Q: How does a binder grip a site where acidic and basic side chains sit right beside a proline and small nonpolar residues? That is the problem posed by this LD-carboxypeptidase from Actinomycetes, and the binder is a nanobody.

The target sequence, possibly a single domain, is: MESLRYPPKPRPGDRVAVVSPSAGLPAVFPHVYELGLRRLREEFGLEPVEYPTTRALGADPRDRARDVTAAFADPTVTAVLATVGGTT

The starting nanobody is: QVQLVESGGGLVQVGGSLRLSCVVSGSFLPNSWLGWYRQAPGKRREMVADILGESFTLYAGSVKGRFTISRDNAKKTSYLQMNNVKPEDTGVYYCRLLFTGEYWGQGTQVTVSS

Computed backbone of the complex, before any changes:
């Protein structure tokens, strides 16, 4: 997740936004995505928070941008993670 | 299977107020965008206001301070309170739901007269 810069050290129970700013790759690779969510929860103790376009294959880029804006505006979210977009 | 029904449109005088409602039937996720778009004749449909969940709101610059969007997830309803309306607010207002898919209502006409 290249978009995660200067993260605070995560603590168990921290809420982490998961957004898809470029493409809905979780819709294309749901098994890989679910494994990633499991690792966040089980290996790092984090709570992933998904947004309306996170798993959406053909969402309008403006809707993806609104998800990102909402994620950064949410005071209960300690980090924003991006799914890999546009390369596969 | 998801349907959106707008109501509350009609004729309103300049400077007046009008409240639009949009009721969602079918599948509904609380963490979804449920907002309002409008289209004047000969113009593109534009975002007016949007709300994610029950608290995070976005507004077009032209309506900020005059319109208020709110949402009641228990009733599956979005509200657009339109205050101090202007002639430029005339158009067809569409409710839009975005979660795993995108859904639109049929629209309700708002006409601002002097």
């Amino acid at each position: 997740m290249e978009s995660l810069r200067y993260p605070p050290k995560p603590r168990p129970g921290d809420r982490v936004a998961v957004v898809s700013p470029s493409a809905g790759l979780p819709a294309v690779f749901p098994h890989v995505y679910e494994l990633g969510l499991r690792r966040l929860r089980e290996e790092f103790g984090l709570e992933p928070v998904e947004y309306p376009t996170t798993r959406a294959l053909g969402a309008d880029p403006r809707d993806r941008a609104r998800d990102v804006t909402a994620a950064f505006a949410d005071p209960t979210v300690t980090a924003v993670l991006a799914t890999v977009g546009g390369t596969t | 299977q998801v349907q959106l029904v707008e109501s509350g449109g009609g004729l309103v005088q300049v400077g007046g107020s009008l409240r639009l409602s949009c009721v969602v039937s079918g599948s509904f996720l609380p963490n979804s965008w449920l907002g309002w778009y409008r289209q004047a004749p000969g113009k593109r449909r534009e975002m007016v206001a949007d709300i994610l969940g029950e608290s995070f709101t976005l507004y077009a610059g032209s309506v900020k301070g005059r319109f208020t969007i709110s949402r009641d997830n228990a009733k599956k309803t979005s509200y657009l309170q339109m205050n101090n309306v202007k002639p430029e607010d005339t158009g067809v207002y569409y409710c839009r739901l975005l979660f795993t898919g995108e859904y639109w209502g049929q629209g309700t006409q708002v006409t601002v007269s002097s």

A: It has to cover the nonpolar surface while accommodating the charges. All structures and outcomes here are a model's predictions, plausible but not checked by experiment. Numbering runs sequentially along each chain, without an antibody scheme. Each candidate carries one edit to the template, meaning the best nanobody so far.

Q: What does F99L do in CDR3?

A: It is predicted to be harmless, with no real gain, so the template stays. Phenylalanine and leucine both only graze Pro52, in a target loop.

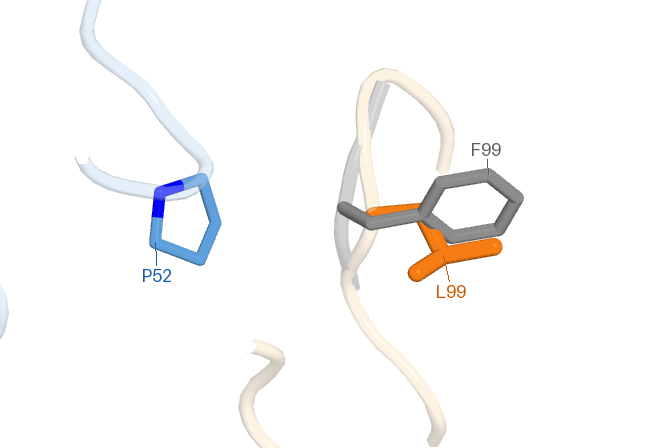
F99L beside target Pro52, with the old side chain gray, the new one orange and target residues blue. The close-ups each come from a single predicted structure, whose polar contacts are dashed; the text counts only contacts that most of the models share.

Q: And L52S, in CDR2?

A: Computed binding goes down sharply. The binder's Leu52 rests against the target's Tyr51 and Pro52, whereas the serine candidate has no reliable placement. A small polar side chain probably cannot cover those rings.

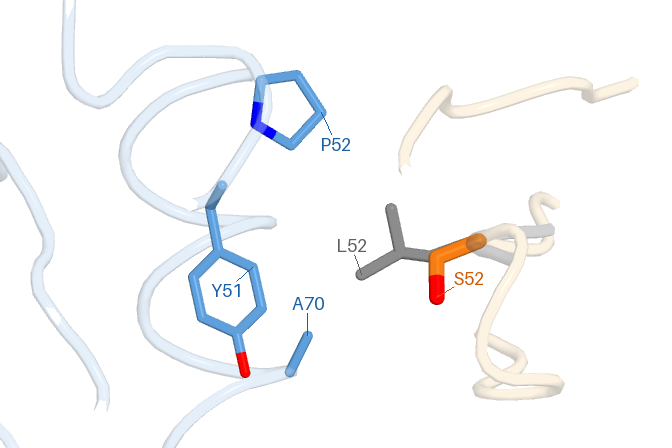
L52S with target Tyr51, Pro52 and Ala70.

Q: What about F56L, also in CDR2?

A: It ranks lower. The binder's Phe56 lies across Thr69, Ala70 and Ala73 of a target helix. With leucine the binding geometry is uncertain, but a flat ring may cover these small residues better.

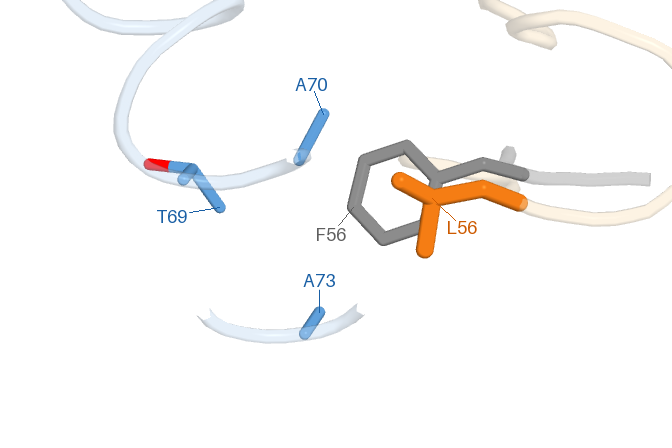
F56L with target Thr69, Ala70 and Ala73.

Q: How does F56D fare?

A: It is predicted to weaken binding greatly. No trustworthy complex emerges, and the likely cost is trading the ring for a charge against a mostly nonpolar stretch of helix.

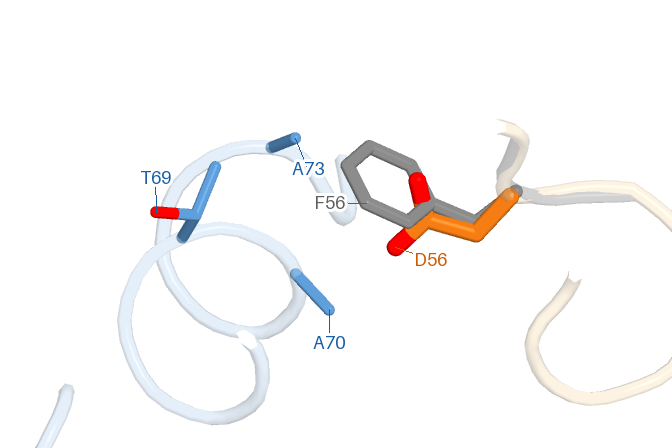
F56D laid onto the template's pose, near target Thr69, Ala70 and Ala73.

Q: What happens with R96D in CDR3?

A: This candidate ranks far lower. The binder's Arg96 forms a salt bridge with target Asp63, despite lying near target Arg66. Aspartate cannot be placed with confidence, but presumably turns that attraction to Asp63 into repulsion.

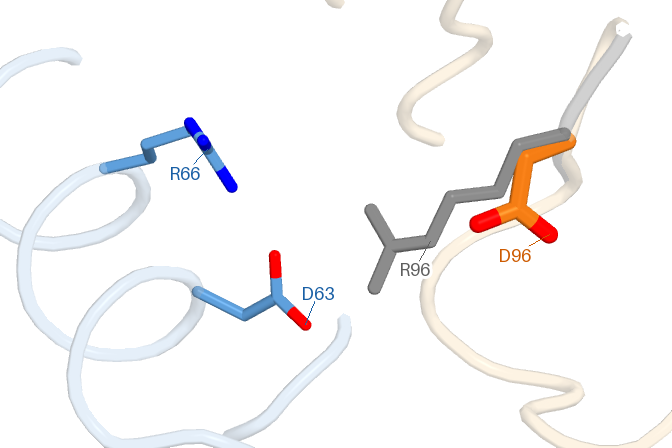
R96D laid onto the template's pose, near target Asp63 and Arg66.

Q: And L98Y, in the same loop?

A: Computed binding holds about level, and the edit is not kept. Leucine contacts target Pro52 and Asp63, while tyrosine contacts Pro52 and Thr53. The binder's Phe99 also settles onto Pro52, and its Thr100 gains a backbone hydrogen bond to Pro52 and contact with target Ala56. Extra contacts need not raise the rank.

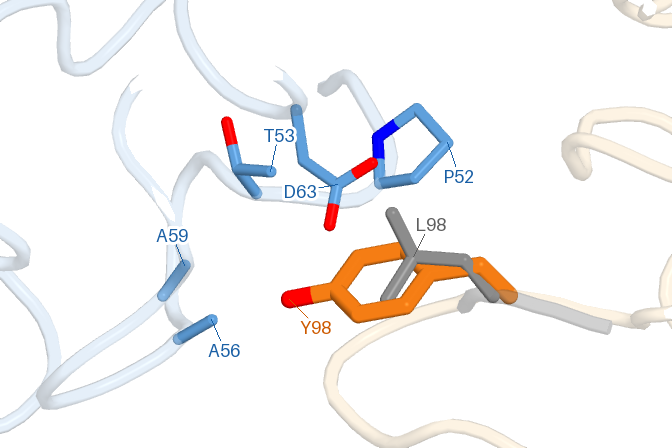
L98Y with target Pro52, Thr53, Ala56, Ala59 and Asp63.

Q: What does L58H do in CDR2?

A: It is predicted to be harmful. The binder's Leu58 leans on target Arg66, and histidine leaves the docking uncertain. Arginine's hydrocarbon stem may prefer a nonpolar neighbor.

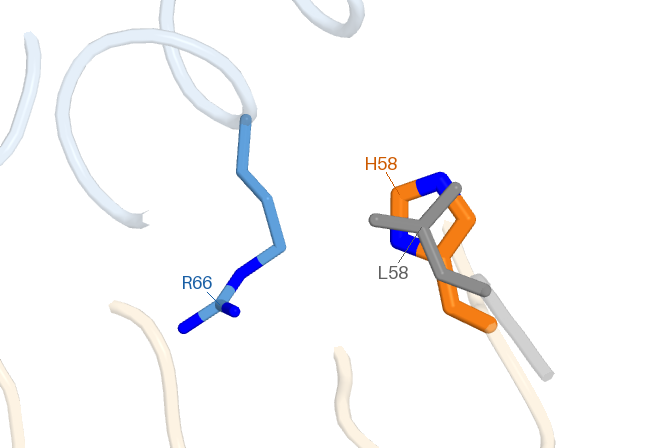
L58H with target Arg66.

Q: How about D50N, also in CDR2?

A: Computed binding goes down steeply. The binder's Asp50 only brushes target Arg66, yet the asparagine candidate has no dependable pose. Since the two side chains are similar in size, the negative charge probably matters.

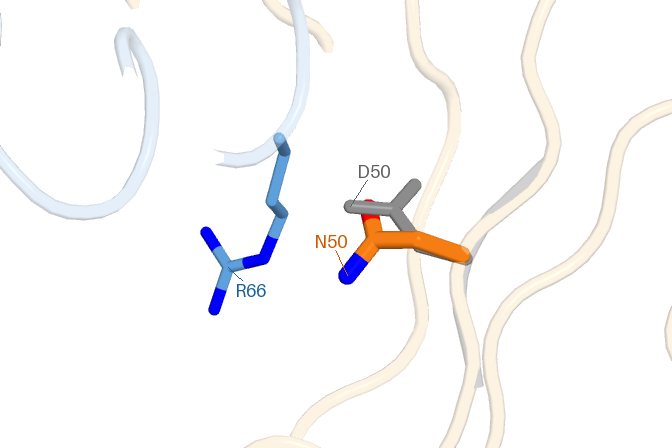
D50N laid onto the template's pose, near target Arg66.

Q: What comes of F56W?

A: It ranks lower than the template, which is still the starting design. Tryptophan contacts target Ala73 and Asp74, giving up phenylalanine's hold on Thr69 and Ala70. The double ring may be too large for the original spot.

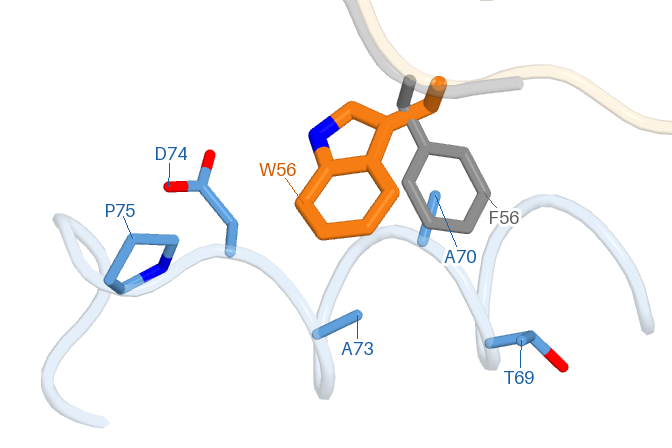
F56W with target Thr69, Ala70, Ala73, Asp74 and Pro75.

Q: And F99Y?

A: It is predicted to be helpful, and this candidate becomes the template. Tyrosine skims target Thr53 as well as the Pro52 that phenylalanine grazes. Such faint contacts do not explain the gain.

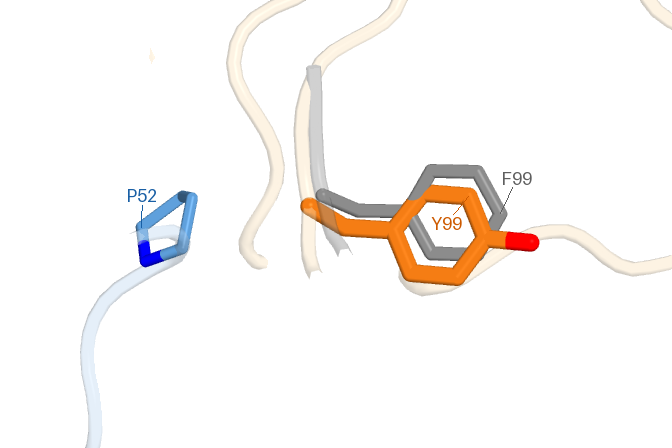
F99Y with target Pro52.

Q: What does F56Y do on that template?

A: Computed binding goes up, so the edit is carried forward with F99Y. The ring stays on target Ala70 and Ala73, though it leaves Thr69, and the binder's Asp50 now forms a salt bridge with target Arg66. Tyrosine may seat CDR2 in a way that favors this pairing.

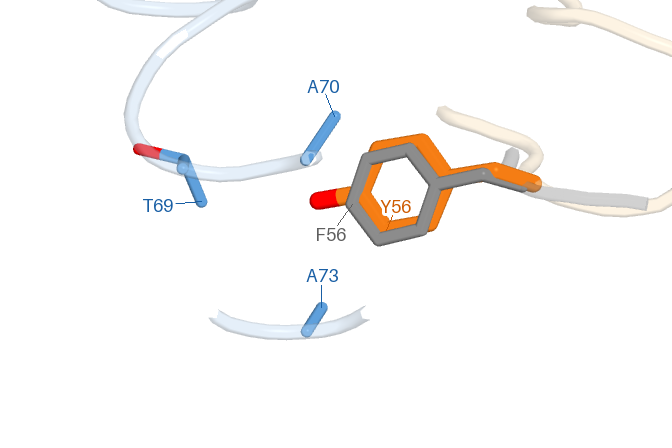
F56Y with target Thr69, Ala70 and Ala73.

Q: What about W33Y in CDR1?

A: It is predicted to be very harmful. The binder's Trp33 spans target Pro52, Arg66 and Ala70 and hydrogen-bonds to Asp67. Tyrosine keeps all but Ala70 and adds hydrogen bonds to the backbone of Arg66 and Asp67, while the binder's framework Tyr37 gains one to Arg66. However, the template's backbone bond from Thr100 to target Pro52 is lost. The new bonds apparently cannot replace the broad indole's fit.

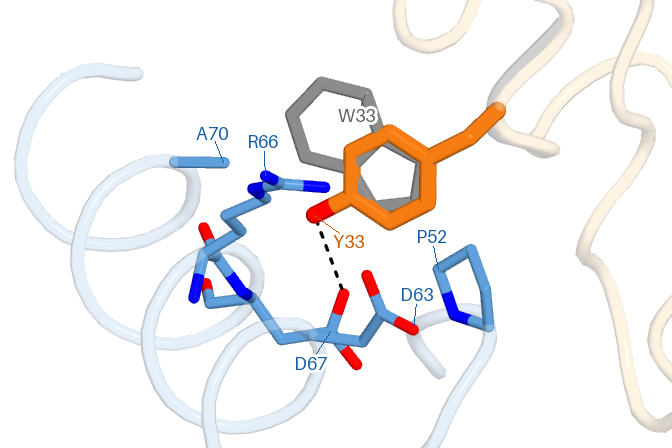
W33Y with target Pro52, Asp63, Arg66, Asp67 and Ala70.

Q: How does Y56L compare?

A: It ranks far lower. Leucine keeps target Ala70 but loses Ala73. The binder's Asp50 also loses its salt bridge to target Arg66, although Tyr37 gains a hydrogen bond there. Taken together, the edits at position 56 suggest that a single aromatic ring fits best.

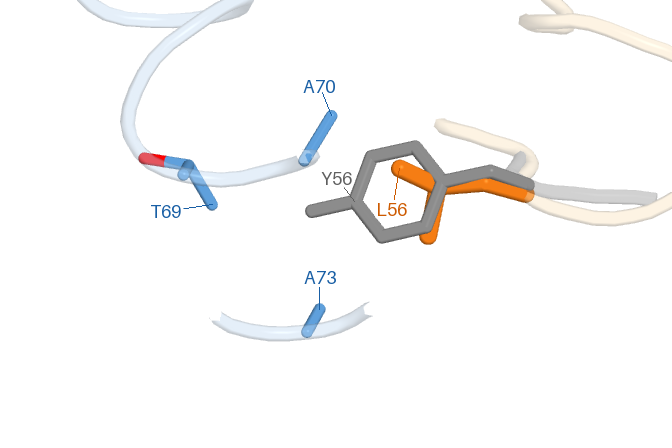
Y56L with target Thr69, Ala70 and Ala73.

Q: And S32L in CDR1?

A: This edit is predicted to weaken binding. Serine and leucine each make only glancing contact with target Pro52, so the contacts leave the drop unexplained.

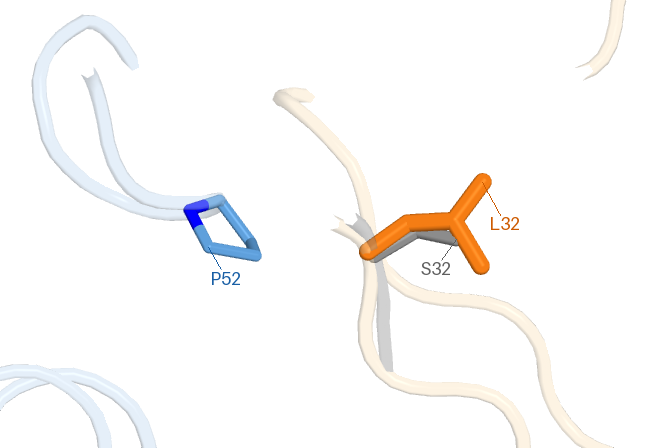
S32L with target Pro52.

Q: What follows from D50I?

A: Computed binding goes down a long way. Isoleucine cannot make aspartate's salt bridge to target Arg66, and the complex has no convincing arrangement. As with asparagine, the missing charge is the likely cause.

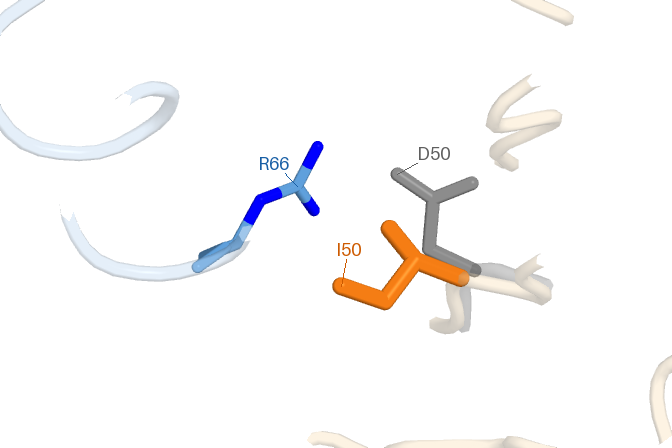
D50I laid onto the template's pose, near target Arg66.

Q: What does L29H do in CDR1?

A: It is predicted to strengthen binding and joins the template. Neither leucine nor histidine touches the target consistently, but the binder's Tyr99 gains a hydrogen bond to target Glu50. The effect is probably indirect, perhaps through loop shape.

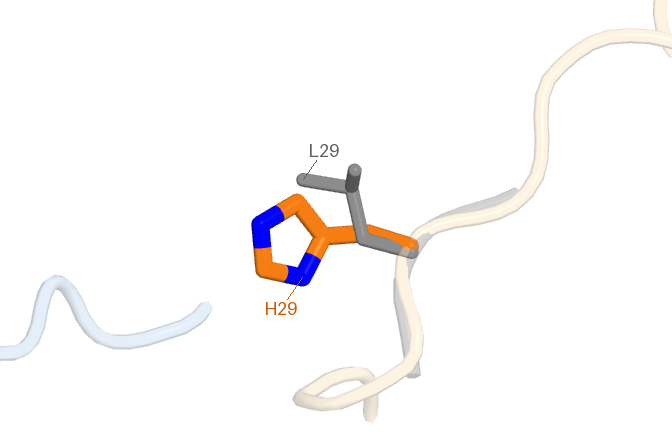
L29H, with no target residue close enough to be drawn.

Q: Which design is best overall?

A: The one carrying L29H+F56Y+F99Y, which ranks far higher than the start and has a confidently predicted interface.

Its sequence is: QVQLVESGGGLVQVGGSLRLSCVVSGSFHPNSWLGWYRQAPGKRREMVADILGESYTLYAGSVKGRFTISRDNAKKTSYLQMNNVKPEDTGVYYCRLLYTGEYWGQGTQVTVSS

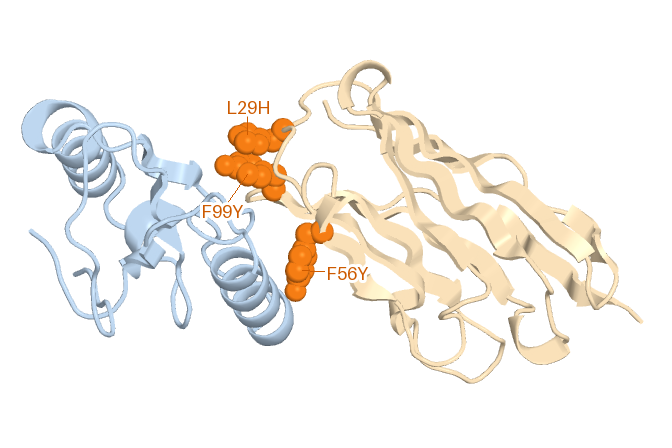
The final complex, with the target pale blue, the binder pale orange and the side chains changed by L29H+F56Y+F99Y as orange spheres.

Q: So what does this target want from a binder?

A: Along the target helix, the predictions favor complementary charges: binder Asp50 for target Arg66, and binder Arg96 for target Asp63. Around these they favor tryptophan at binder position 33, reaching Pro52, Arg66 and Asp67, leucine at 58 against Arg66, and tyrosine at 56 over Ala70 and Ala73.

Around the target's Pro52, they favor leucine at binder position 52 and accept leucine or tyrosine at 98. In the best model, the binder's Asn31 and Tyr99 hydrogen-bond to target Glu50 and its Thr100 to the Pro52 backbone, though positions 31 and 100 are never varied. Histidine is preferred to leucine at 29, without steady contact of its own.

The predictions argue against removing the charge at binder position 50, reversing it at 96, shrinking Trp33, putting polar residues at 52 or 58, or placing leucine at 32. At 56, they disfavor aliphatic, acidic and oversized side chains alike.